A nanobody against a Parcubacteria S-adenosylmethionine decarboxylase proenzyme

The starting design is a nanobody that sits across two helices and an adjoining loop and strand of S-adenosylmethionine decarboxylase proenzyme from the Parcubacteria group. All structures and outcomes here come from computation, not from measurements of binding.

Target sequence: MHSKRFHNIFDFENRSASIGDREAMRNLVQKIADAVDMKILEGPIIAEGVQSNPGLSALAIIDFSHISIHTFTKYNEALVDVFSCKQYDRGRVLNVVKEALSTPETKIRQQEVWWG

Starting nanobody: EVQLVESGGGLVQPGGSLRLSCTTSTSFFINYIMGWYRQAPGKQRELVASIASRGFTNYADSMKGRFTISRDNARNTVFLEMNNLTTEDTAVYYCNALDISLDNQIKSYWGQGTQVTVSS

The two are predicted to dock like this:
């Protein structure tokens, strides 16, 4: 029997600027962790992008799983990735990230990967 | 369709204050990100502030400290408290509701607007 893999990726075009600083990014990572009922074990590690690809990125380890968020200032986009070996409610995660990132012009794409 | 009714606009002197209100017709107000936008003559509509039910707020940088957005979920109402107004705040202010209850869809509803005029 294998560990199961639950993986959802959320793409936001024309995102909100609401996560424009490190504290806002930490808060969003924490709210995602709460939505999946998991503790942050390490991080988030937060880094600014290089000059040719500006933005803010976060990466956190949760319960042998991870959360990553990448914002792209040049294209006004955000990518959210939640991978876990434990099942979580994709809808709860989606609701958190929509509240944080949505504007009247936002377009959302999702991809779910399941294997095991 | 969601109907949005703004009120509270008017004429005010520089340094004054106004409180805008927006009431919605929906039974599912908690599923909406509520917001205030403004448009001055000859300019593009711009965000003033928005508020989601989970506590996420978003303010335009120029509004921080002077304007406060809040919501009353029991009355389906969003408020904008505007303090220390200047003539540059003169605009039509629009209430906006973002329906985020649908999976990949965001539907936006706009009010008719309320005029705010800051003048001596």

Numbering runs sequentially along each chain, without an antibody scheme. The binder's second complementarity-determining region (CDR2) lays Phe56 against the target's helices, while binder Ile33, Ala52 and Arg54 gather around target Glu99. CDR3 follows the target from helical Lys98, past the loop at Pro104, to the strand bearing Ile108 and Gln110. Framework residues Tyr37 and Trp110 also rest on that proline.

The first trial changes binder serine 53 to asparagine, arginine 54 to lysine, phenylalanine 56 to histidine and leucine 98 to glutamine. On the target, the serine grazes Glu99, the arginine forms a salt bridge with it, the phenylalanine covers Leu28, Lys31, Val96, Glu99 and Ala100, and the leucine lies against Ser102, Thr103 and Pro104. The variant greatly underperforms the start in silico and has no reliable pose. Making two hydrophobic contacts more polar is a plausible cause.

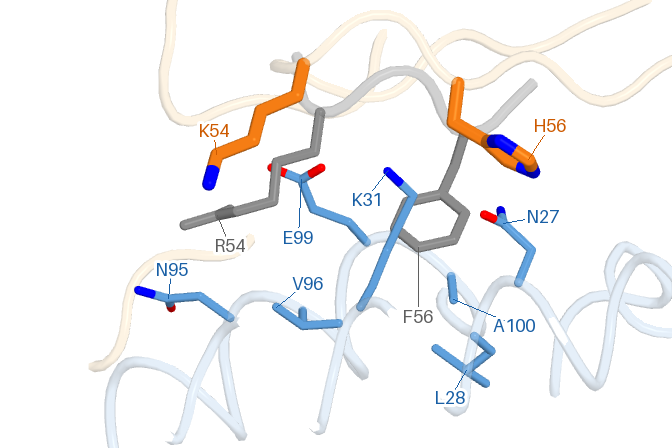
Phenylalanine 56 to histidine and arginine 54 to lysine are overlaid on the earlier pose near target Leu28, Lys31 and Glu99, with old side chains gray, new ones orange and target residues blue. The close-ups each come from a single predicted structure, whose polar contacts are dashed; a bond that most other predictions lack is treated as absent in the text.

The second trial mutates alanine 52 to lysine, leucine 98 to arginine and isoleucine 106 to threonine. These binder residues touch, respectively, target Glu99, the Pro104 loop, and Ser102, Thr106 and Ile108. In silico, the result underperforms by a wide margin. No dependable complex emerges, perhaps because long charged side chains fit poorly where compact nonpolar ones sat.

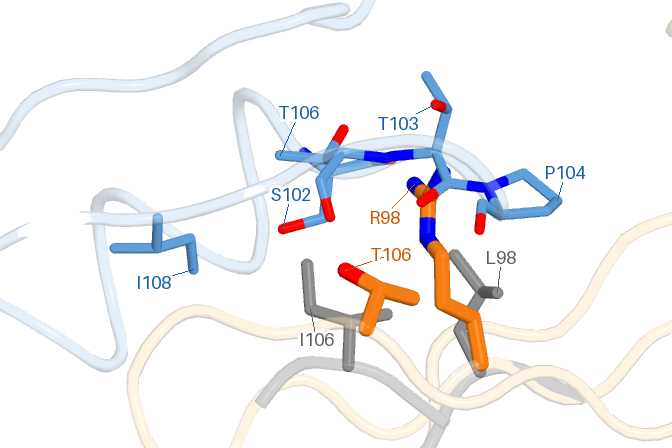
Isoleucine 106 to threonine and leucine 98 to arginine are superimposed on the earlier pose beside target Pro104 and Ile108.

The third trial combines asparagine 96 to glutamate, leucine 98 to tryptophan and leucine 102 to aspartate. Binder Asn96 skims target Pro104, binder Leu98 rests on that loop, and binder Leu102 makes a backbone hydrogen bond to target Lys98. The combination underperforms in silico, and the nanobody docks differently. The glutamate pairs with target Lys98, the tryptophan meets target Leu94, Lys98 and Ile108, and the aspartate makes a backbone hydrogen bond to target Gln110. These contacts apparently do not make up for the original arrangement.

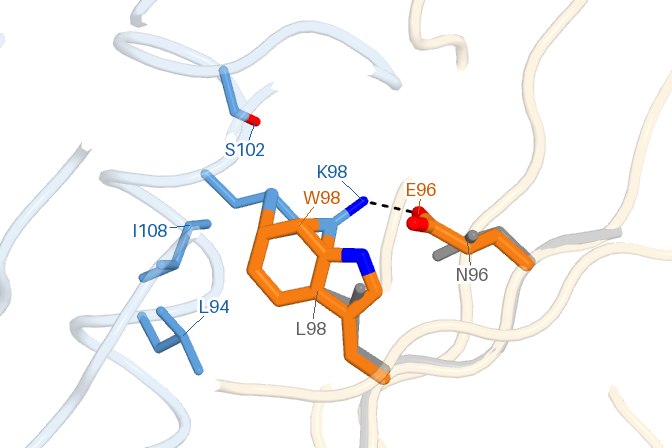
Leucine 98 to tryptophan and asparagine 96 to glutamate appear near target Leu94, Lys98 and Ile108, with the old binder laid onto the new pose.

In the fourth trial, the mutations are serine 53 to histidine, at the edge of target Glu99; phenylalanine 56 to glutamate, on the helices; and leucine 98 to phenylalanine, on the target's Pro104 loop. This design underperforms severely in silico and cannot be placed with confidence. A carboxylate is probably a poor substitute for a ring on a largely nonpolar patch.

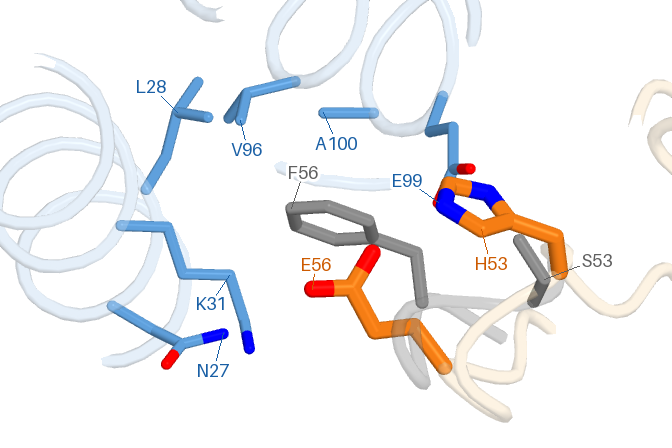
Phenylalanine 56 to glutamate and serine 53 to histidine are set on the earlier pose near target Leu28, Lys31 and Glu99.

The fifth trial joins leucine 98 to phenylalanine with isoleucine 100 to valine and asparagine 104 to aspartate. Besides the leucine's loop contact, this involves the isoleucine's packing against target Lys98 and Glu99 and the asparagine's hydrogen bond to target Gln110. The variant heavily underperforms in silico. With no trustworthy pose, disturbed CDR3 packing is only a guess at the cause.

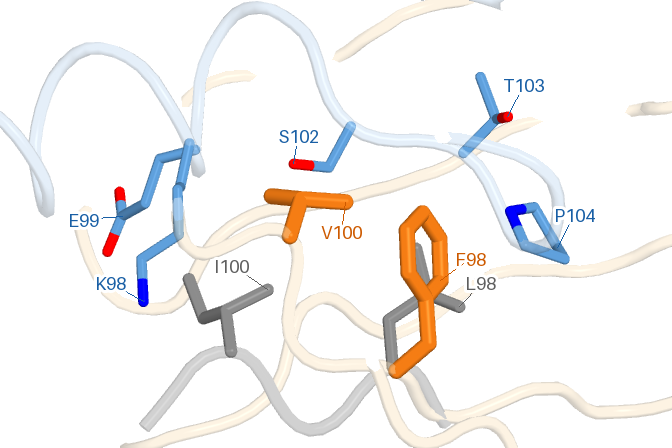
Isoleucine 100 to valine and leucine 98 to phenylalanine are overlaid on the earlier pose by target Lys98, Glu99 and Pro104.

The sixth trial changes only threonine 57 to isoleucine, at a CDR2 position that brushes target Ser18. It outperforms the start in silico and becomes the working design. The isoleucine touches that serine just as lightly, so the contacts do not explain the gain.

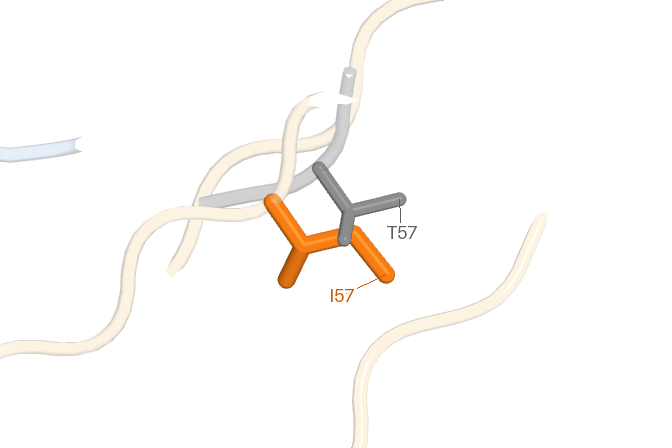
Threonine 57 to isoleucine is shown, with no target residue near enough to draw.

The seventh trial mutates arginine 54 to serine and asparagine 104 to threonine, replacing the salt-bridge partner of target Glu99 and the hydrogen-bond partner of target Gln110. The pair outperforms the working design in silico, and both are kept. The serine hydrogen-bonds to target Glu99, and the threonine leans on target Ile108. Binder Ser108 gains packing against target Pro104, while binder Leu102 loses its backbone bond to target Lys98. A small hydroxyl seems sufficient beside the glutamate, and threonine's methyl group may suit the nonpolar isoleucine, but neither mutation is tested alone.

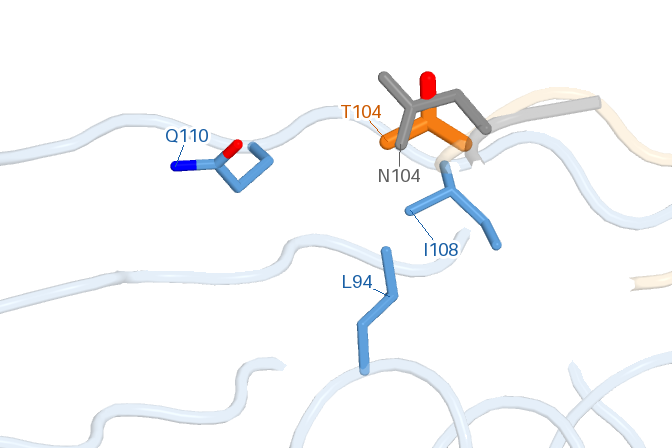
Asparagine 104 to threonine is shown with target Leu94, Ile108 and Gln110.

The eighth trial takes isoleucine 106 to arginine, where the binder lies against target Thr106 and Ile108. This single mutation underperforms sharply in silico. The arginine still meets target Ile108 and adds a hydrogen bond to target Ser102. However, binder Asp103 trades its salt bridge to target Arg90 and backbone bond to target Lys98 for contact with target Leu94, and binder Asn58 stops packing against target Ser18. The long cation appears to unsettle other parts of the interface.

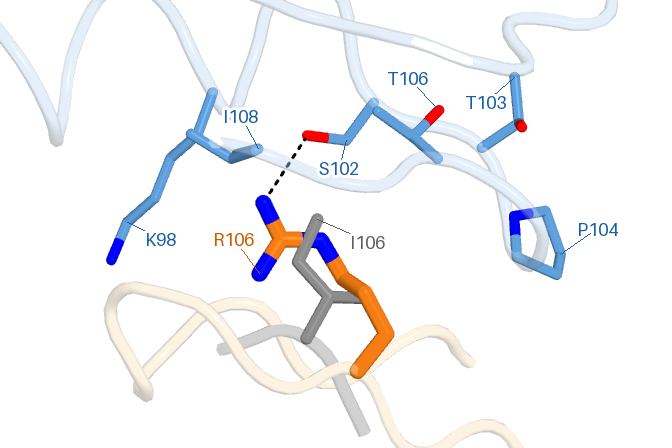
Isoleucine 106 to arginine is shown among target Lys98, Ser102, Thr106 and Ile108.

The ninth trial changes asparagine 96 to serine, at the fringe of target Pro104. The variant runs about level with the working design in silico and is not adopted. The serine has no lasting target contact. Binder Ser54 and Phe56 gain packing against target Glu99 and Ile19, respectively, while binder Ser108 loses it at target Pro104, shifts that may roughly cancel.

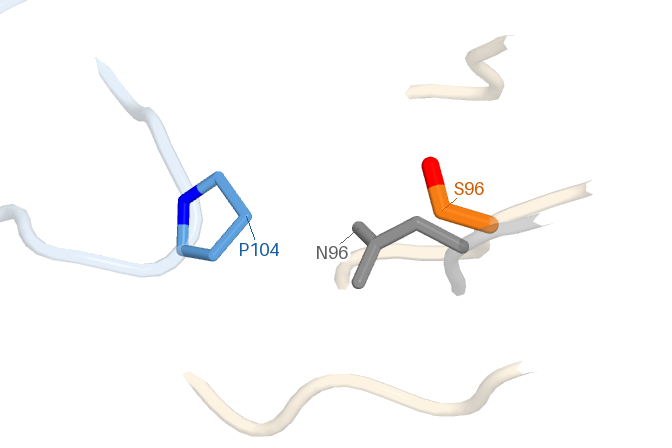
Asparagine 96 to serine appears beside target Pro104.

The tenth trial brings serine 53 to aspartate, serine 54 to asparagine and serine 108 to isoleucine. The first serine grazes target Glu99, the second hydrogen-bonds to it, and the third touches target Pro104. In silico the variant greatly underperforms, leaving its pose unresolved. Repulsion between the new aspartate and the target's glutamate is one possible reason.

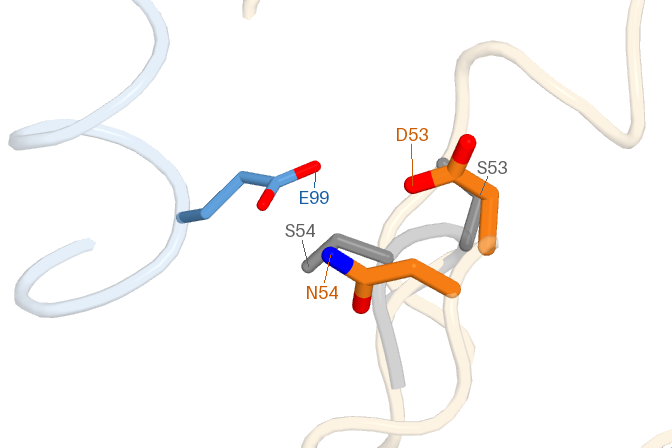
Serine 54 to asparagine and serine 53 to aspartate are placed on the earlier pose next to target Glu99.

The eleventh trial changes isoleucine 30 to arginine, serine 101 to threonine, leucine 102 to glycine and aspartate 103 to glycine. The isoleucine, in CDR1, has no persistent contact, and the serine and leucine only skim target Lys98. The aspartate makes a backbone bond to that lysine and a salt bridge to target Arg90. Together the mutations outperform the working design in silico, and all carry forward.

Binder Gly103 keeps the backbone bond without the salt bridge, and the other new residues remain peripheral. Binder Phe56 adds target Ile19 and Asn27, binder Ser54 packs against target Glu99, and binder Ser108 slips from target Pro104. The glycines may let CDR3 turn with less strain, though their share is not isolated.

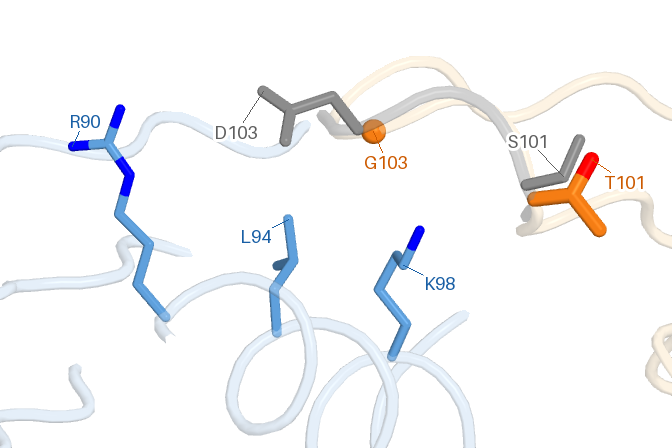
Aspartate 103 to glycine and serine 101 to threonine are shown with target Arg90, Leu94 and Lys98.

The twelfth trial combines phenylalanine 28 to asparagine, serine 53 to tyrosine and isoleucine 106 to glutamine. The phenylalanine has no stable contact, the serine brushes target Glu99, and the isoleucine rests on target Thr106 and Ile108. This variant outperforms in silico and becomes the working design.

The asparagine and tyrosine engage no more than their predecessors. The glutamine, however, keeps contact with target Ile108 while hydrogen-bonding to target Lys98 and the backbone of target Thr103. Binder Gln105 gains a backbone bond to the same lysine, and binder Ile100 and Phe56 add packing against target Asn95 and Glu99, respectively, although binder Ser54 loses its packing and backbone bond with that glutamate. A neutral amide that both donates and accepts hydrogen bonds plausibly suits this site, but the gain belongs to the whole set.

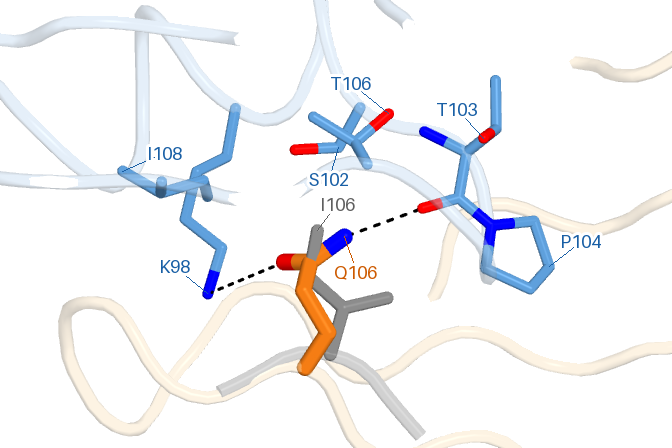
Isoleucine 106 to glutamine is shown among target Lys98, Thr103 and Ile108.

The thirteenth trial mutates alanine 52 to histidine, against target Glu99, and leucine 98 to phenylalanine, against the target's Pro104 loop. The pair underperforms by a large margin in silico, with no convincing pose. Either ring may be too bulky for the space available.

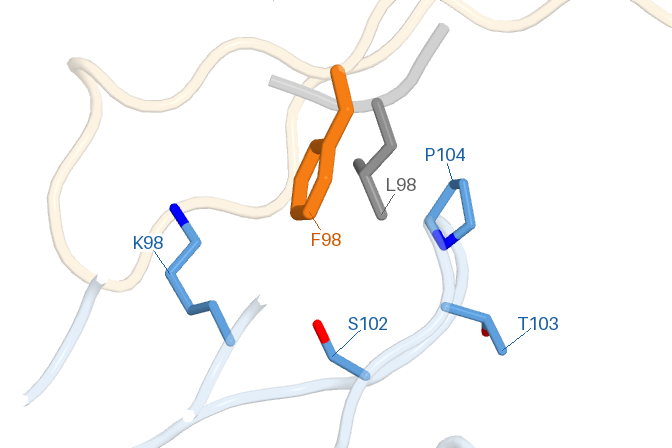
Leucine 98 to phenylalanine appears with target Ser102, Thr103 and Pro104.

The fourteenth trial changes glycine 103 to aspartate, threonine 104 to aspartate and glutamine 106 to isoleucine. On the target, the glycine bonds to Lys98, the threonine touches Ile108 and Arg109, and the glutamine links Lys98, Thr103 and Ile108. The result underperforms in silico. Both aspartates hydrogen-bond to target Gln110, the salt bridge to target Arg90 returns, and the isoleucine packs against target Ser102, Thr106 and Ile108. Target Lys98 loses its bonds to binder Gln105 and Gln106, though it gains one to binder Gly102. The glutamine's network may be worth more than charged contacts that must compete with water.

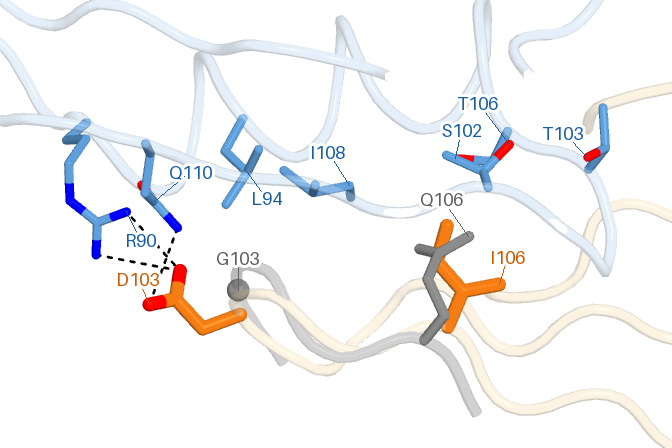
Glutamine 106 to isoleucine and glycine 103 to aspartate are shown with target Arg90, Thr103, Ile108 and Gln110.

The fifteenth trial takes isoleucine 33 to glutamate and phenylalanine 56 to tyrosine. The isoleucine touches target Glu99 and Ser102, and the ring spans the helices and target Ile19. In silico, this design strongly underperforms and finds no reliable placement. The acid may repel target Glu99, or the added hydroxyl may crowd the ring's site.

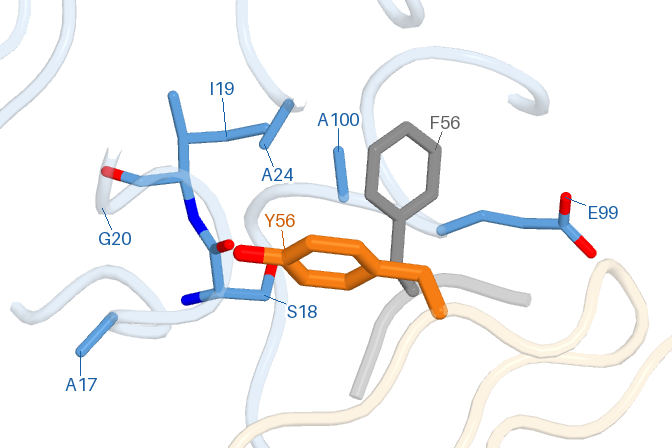
Phenylalanine 56 to tyrosine is overlaid on the earlier pose near target Ile19, Ala24 and Ala100.

The sixteenth trial pairs alanine 52 to tyrosine with leucine 98 to valine, again altering contacts with target Glu99 and the Pro104 loop. The variant underperforms severely in silico, and its pose is uncertain. Tyrosine may overfill one site, while valine may fall short of the other.

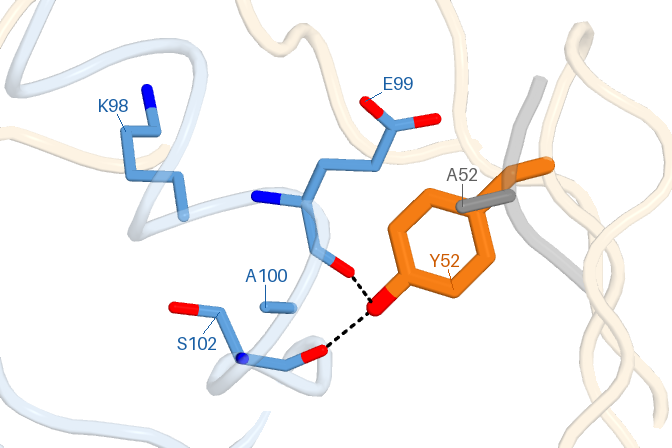
Alanine 52 to tyrosine is shown with target Lys98, Glu99 and Ser102.

The best design overall is that of the twelfth trial, which also carries the mutations of the sixth, seventh and eleventh. It far outperforms the start in silico, and its interface is predicted with confidence.

Final nanobody: EVQLVESGGGLVQPGGSLRLSCTTSTSNFRNYIMGWYRQAPGKQRELVASIAYSGFINYADSMKGRFTISRDNARNTVFLEMNNLTTEDTAVYYCNALDITGGTQQKSYWGQGTQVTVSS

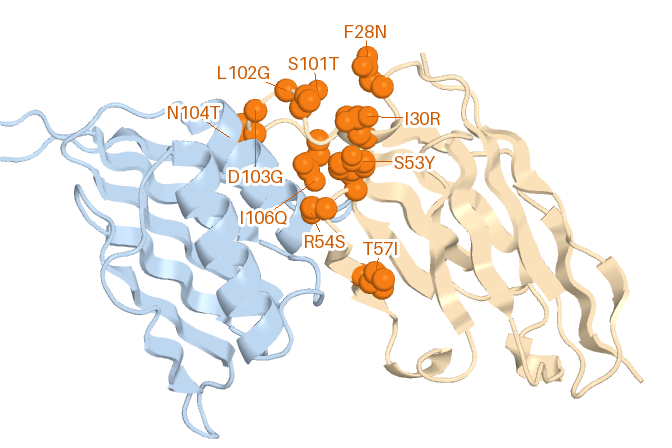
The whole final complex shows the target in pale blue, the binder in pale orange and side chains that differ from the start as orange spheres.

The predictions favor a binder with closely fitted nonpolar contacts: Phe56 on the target's helices, Ile33 and a small Ala52 against target Glu99, Leu98 and Tyr37 at the target's Pro104 loop, and Ile100 along target Asn95, Lys98 and Glu99. Around these they favor neutral polar binder residues, with Ser54 bonding to target Glu99, Thr104 on the strand, and Gln106 linking target Lys98 and Thr103. A glycine-containing CDR3 turn that keeps backbone bonds to target Lys98 also fares well, and the salt bridges to target Glu99 and Arg90 appear dispensable.

The predictions disfavor arginine at binder position 106. They also weigh against large residues at binder position 52, acids at 33, 53, 56 or 104, and the tested replacements of Phe56 and Leu98, although these cautions all rest on mutations made in combination.